# Mutating a minibinder against a Bacteroidota transcription elongation factor

The target was a transcription elongation factor from Bacteroidota, possibly a single domain of it: MACYFLHVLFNLTNMRTIINKLDYSRIQQCINEAKQFKSISVVEANSLMNELKLGKLVEPEEIPNNVVTMHSIVTIVFMDSNKRVEFQLVYPDKADVKNNKISIFSPIATALIGYQIGDEIEWCVPAGMTKIKIESIAYQPEAAGHFNL

The starting minibinder was: SAAARRAKEKRVFAKFGKIFRESGVLSPADLKQLLGITGAINKGAPADDLFEQLSHALVDFNVRQKKISSPAKMKRIRKMFAKLAKAMQDYLA

All structures were computed, and each outcome is a prediction drawn from the modeled interface, not a measurement.

## Along the target's N-terminal helix

Step 1 made L92R in binder helix 4, where the leucine lay against target A2, C3 and L6. The mutation was predicted to be neutral. Arginine kept only the C3 contact, which suggested that the leucine's other contacts were dispensable. Like every mutation that brought no predicted gain, it was dropped.

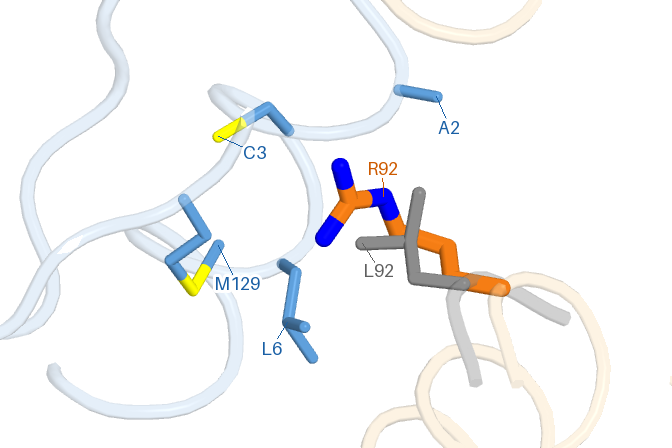
L92R beside target A2, C3, L6 and M129, with the old side chain gray, the new one orange and target residues blue. Only one of the repeated predictions is pictured each time, with dashes for its possible hydrogen bonds; the description keeps to bonds found in a majority of the models.

Step 2 combined F51H, S55T and L84K. Binder F51 rested on target M1, A2 and F5, S55 grazed Y4, F5, V8 and N50, and L84 met L9. Predicted binding was greatly reduced. The variant could not be placed reliably on the target, so its contacts were unknown. Putting polar or charged groups into a hydrophobic patch was the likely cost, though no single mutation could be blamed.

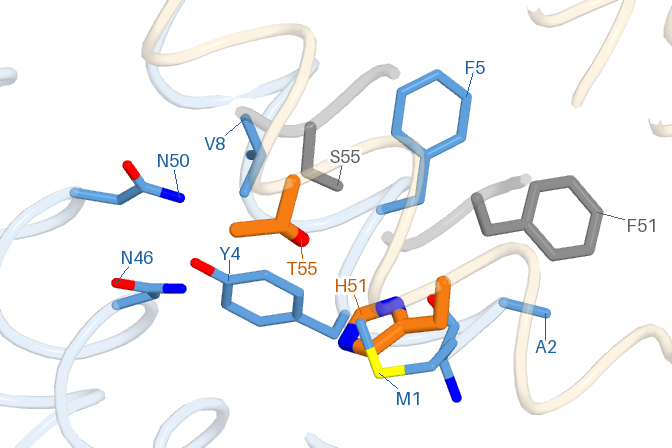
F51H and S55T, laid onto the parent's pose, near target M1, A2, Y4, F5, V8 and N50.

Step 3 changed that lightly engaged serine alone, with S55A. Predicted binding was unchanged. Alanine settled against target F5 and V8, while binder H56 lost its contact with N46 and its hydrogen bond to N50.

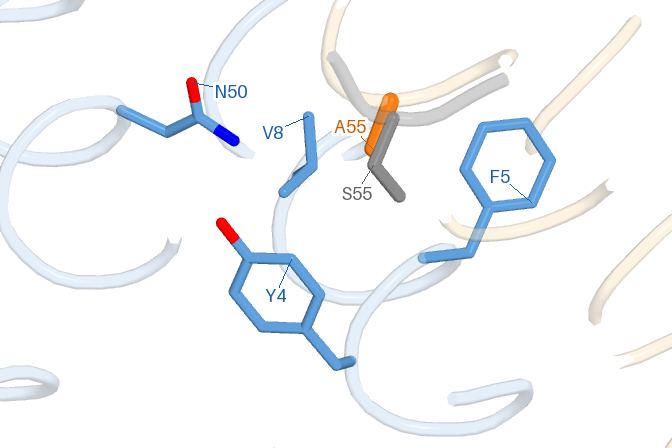
S55A among target Y4, F5, V8 and N50.

In step 4, Y91F removed the hydroxyl from a tyrosine that only brushed target A2. This was predicted to be harmless. Phenylalanine stayed just as peripheral, so the hydroxyl probably added little.

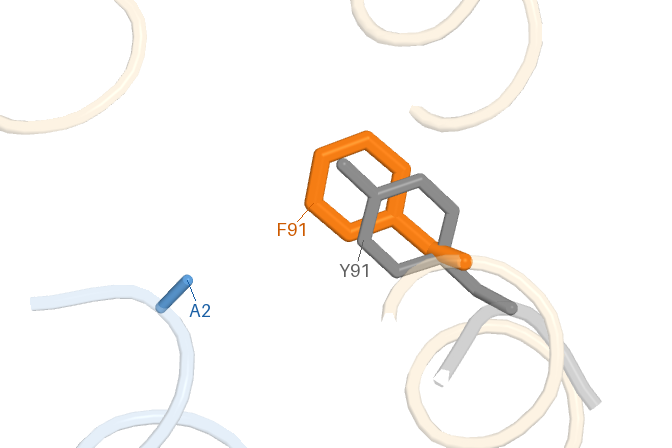
Y91F next to target A2.

## The middle of binder helix 3 and the face of helix 4

Step 5 tried V59S, at a valine seated against target N50, K53 and L54. The prediction was neutral. Serine only skimmed V8, L12 and L54. Elsewhere, binder A85 gained target L9, H56 left N46, and A82 lost its backbone hydrogen bond to T13. The valine's packing was apparently not essential.

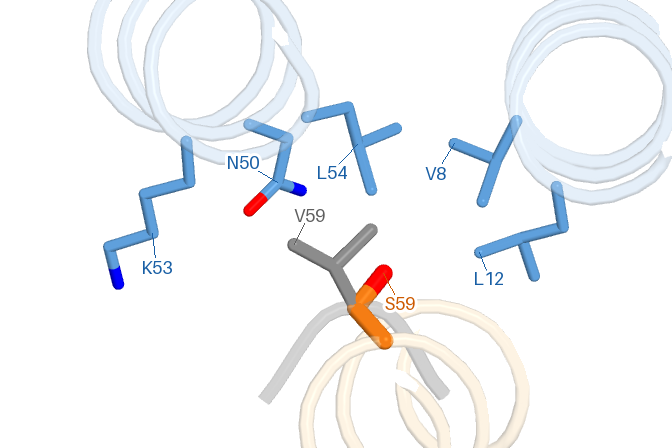
V59S with target V8, L12, N50, K53 and L54.

Step 6 made S55T, returning to the serine near target Y4, F5, V8 and N50. It left predicted binding unchanged. Threonine leaned on Y4 and V8, and binder H56 lost its hydrogen bond to N50. This tolerance pointed to F51H, L84K or both as the likely trouble in step 2.

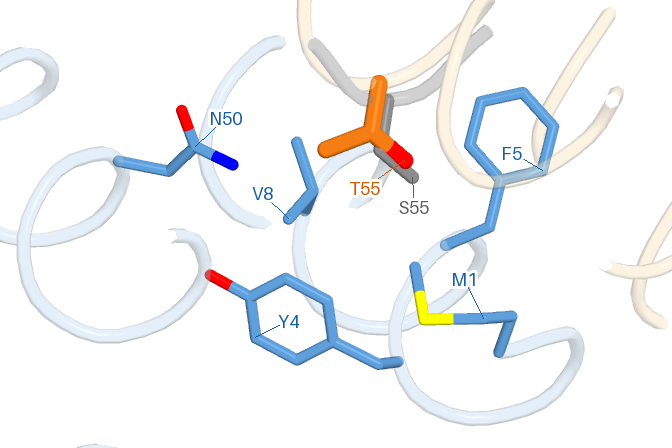
S55T with target M1, Y4, F5, V8 and N50.

Step 7 put R78G, Q89Y and Y91V into helix 4, where R78 had contacted target T13, Q89 had lain on L6 and F10, and Y91 had grazed A2. The set was predicted to be deleterious. G78 hardly reached T13, and neither Y89 nor V91 held a lasting contact. Target L9 lost binder M88 but gained A85, and the hydrogen bonds from binder H56 and A82 disappeared. Thinner packing along helix 4 was a plausible cause, perhaps compounded by glycine loosening the helix.

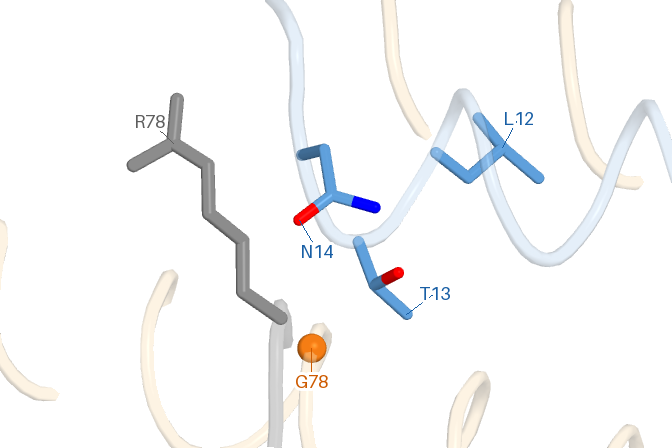
R78G near target L12, T13 and N14.

Step 8 was H56T, replacing a histidine that touched target N46 and hydrogen-bonded to N50. Predicted binding improved, and this variant became the parent. Threonine made only glancing contact with those asparagines, while binder S55 closed onto V8 and A82 lost its bond to T13. A smaller residue may have let helix 3 seat better, but the contacts alone did not explain the gain.

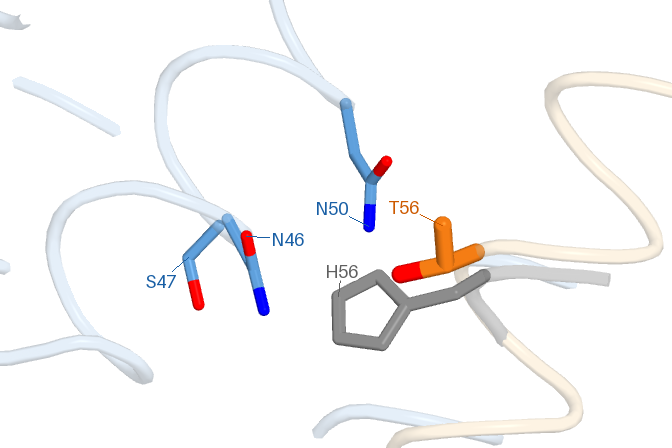
H56T facing target N46, S47 and N50.

Step 9 combined E52H, the reversion T56H, and L84M. In the parent, E52 touched target M1 and hydrogen-bonded to N46, T56 skimmed N46 and N50, and L84 met L9. Together they were predicted to be harmful. H52 contacted M1 and N46 without the hydrogen bond, H56 merely grazed K53, and M84 reached both F5 and L9. Binder S55 lost V8. Undoing step 8 could account for the decline, though the other mutations may have contributed.

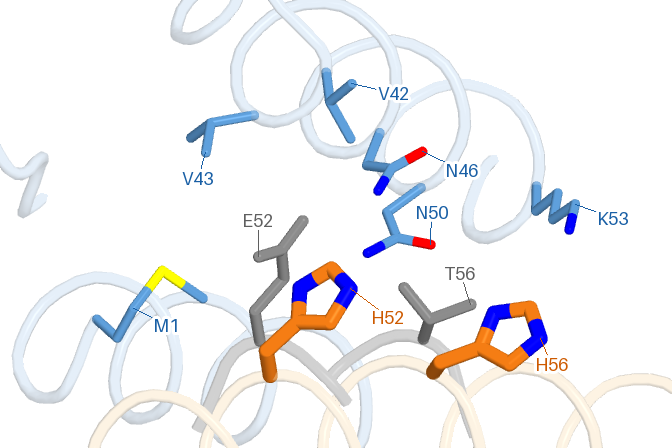
E52H and T56H near target M1, N46, N50 and K53.

## Binder helices 1 and 2 and the outer surface

Step 10 made A29K in helix 2, at an alanine with no stable target contact. Predicted binding stayed about level. Lysine found no partner either, which probably explained the indifference.

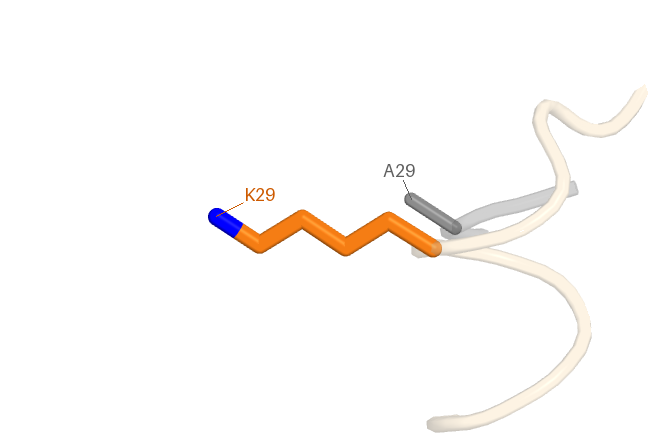
A29K, with no target residue close enough to be drawn.

Step 11 grouped V12A and R21K in helix 1 with K79A in helix 4, all at residues that did not steadily engage the target. The group was predicted to be neutral. The replacements were equally detached and seemed to leave the interface undisturbed.

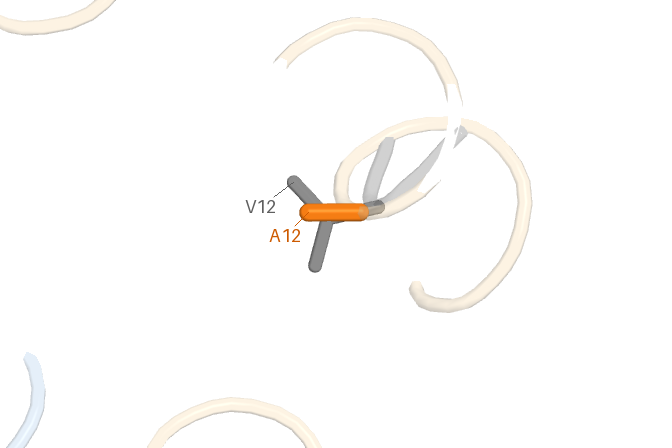
V12A, with no target residue within drawing range.

## Around target K53 and L54

Step 12 introduced V63E, where the parent's valine lightly touched target K53. Predicted binding was reduced. Glutamate lay against K53 and hydrogen-bonded to target Y24, so the contact changes offered no clear explanation. Possibly, partly shielding a carboxylate from water cost more than these interactions returned.

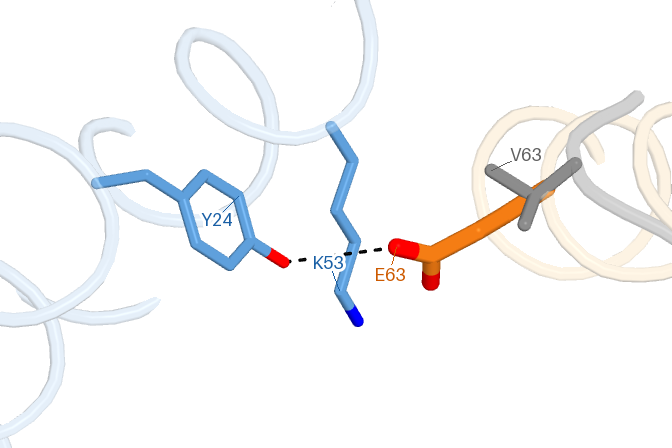
V63E with target Y24 and K53.

Step 13, V59I, added one carbon to the side chain resting on target N50, K53 and L54. It was predicted to be deleterious. Isoleucine kept those neighbors and added V8, and binder A82 regained its backbone bond to T13. Since serine had been tolerated here in the earlier parent, the site may accept less bulk more readily than more.

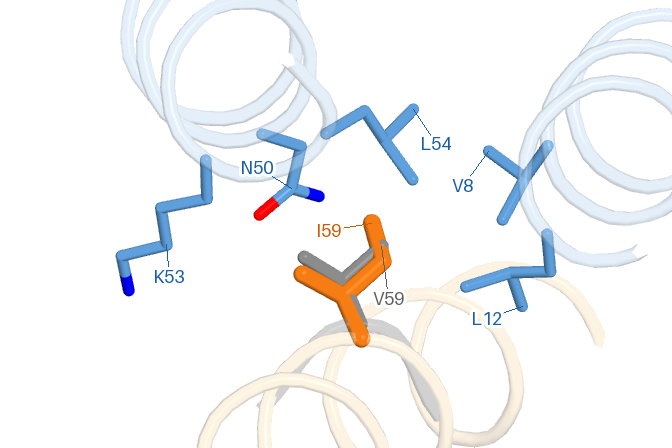
V59I among target V8, L12, N50, K53 and L54.

Step 14 joined V59I, at the same valine, to F81T and Q89N. Binder F81 had rested on target L12, and Q89 on L6 and F10. The combination was predicted to be harmful. I59 traded K53 for V8, T81 kept L12 and hydrogen-bonded to T13, and N89 retained only L6. Binder R78 reached M15 and A82 bonded to T13, but E52 lost its bond to N46 and A85 left F10. V59I alone had already reduced predicted binding, so the effect of the other two remained unclear.

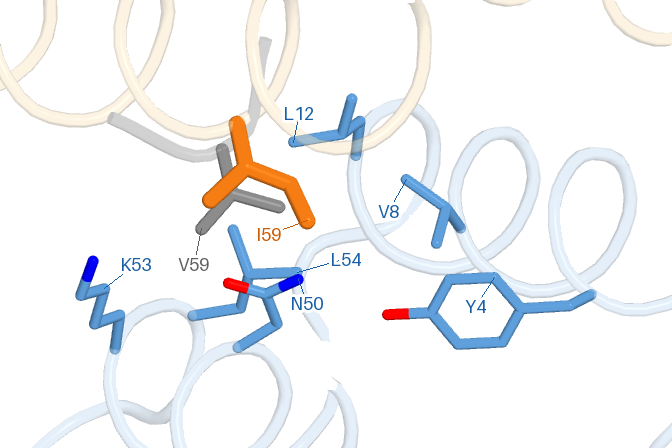
V59I with target Y4, V8, L12, N50, K53 and L54.

## Around target L12 to M15

Step 15 placed a proline in helix 4 with A82P, at an alanine that only just reached target T13. This was predicted to be beneficial, and P82 joined T56 in the parent. Proline sat against T13, while binder R78 hydrogen-bonded to the backbone of L12 and T13 and contacted M15. Proline often disrupts helices, but here its ring may have supplied packing and shifted the local geometry to suit R78.

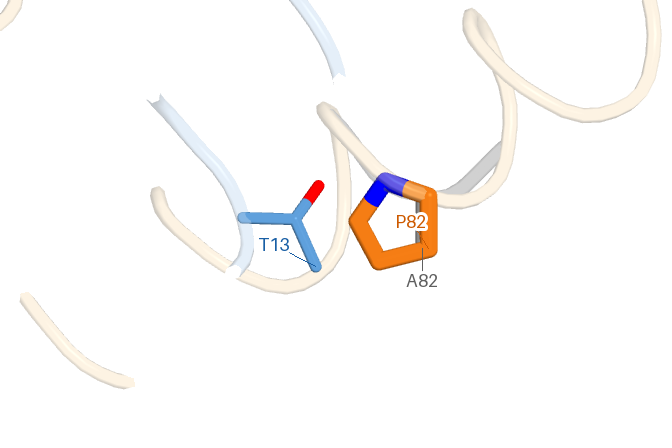
A82P beside target T13.

Step 16 combined Q33E, L50I and N62Q. Only N62 had a steady target contact, with L12. Predicted binding improved, and all three were kept. Q62 spanned L12 and M15, while E33 and I50 stayed off the target. Binder R78 gave up M15 and its bond to L12, and Q89 left F10. Glutamine's longer reach was a plausible reason, but indirect effects of the other two could not be excluded.

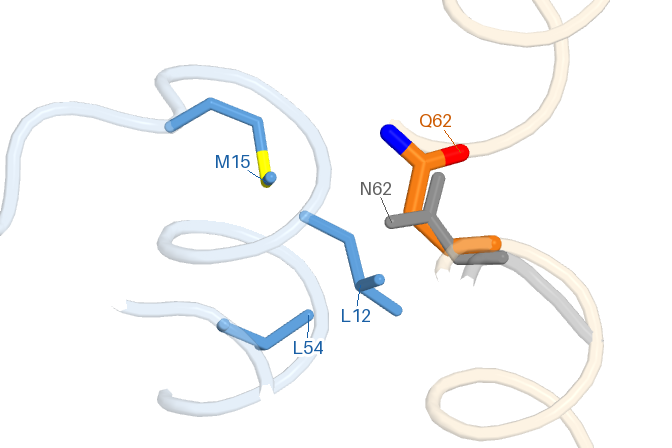
N62Q near target L12, M15 and L54.

## The interface as a whole

The best design carried Q33E, L50I, H56T, N62Q and A82P. Its interface was modeled with confidence, and its predicted binding was greatly improved over the start.

Its sequence was: SAAARRAKEKRVFAKFGKIFRESGVLSPADLKELLGITGAINKGAPADDIFEQLSTALVDFQVRQKKISSPAKMKRIRKMFPKLAKAMQDYLA

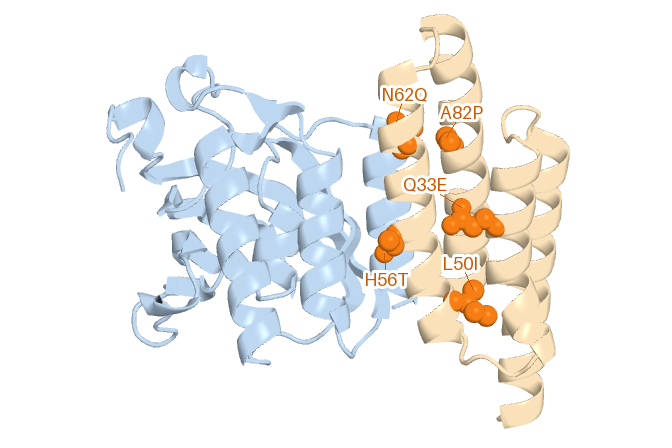
The final complex, with the target pale blue, the binder pale orange and side chains that differ from the start as orange spheres.

The predictions favored a hydrophobic face against the target's N-terminal helix. Binder F16, F51, L54, L58 and M88 gathered around target F5, while L84, A85 and M88 covered L9, and F81 met L12. Several of these were never mutated, so their importance was inferred from the structure. Polar contacts flanked this face, with binder E52 hydrogen-bonded to target N46 and D60 forming a salt bridge with K53.

Elsewhere on the binder, the predictions favored threonine over histidine at 56, and proline at 82 with R78 available to bond to the target's backbone. Glutamine at 62 was favored in the company of E33 and I50. Position 55 accepted small side chains, and the mutations tried alone at 29, 91 and 92 made little difference.

They argued against isoleucine at 59 and glutamate at 63, even though both added contacts. They also disfavored making 51 and 84 polar together, and stripping helix 4 of its contacts at 78, 89 and 91 at once.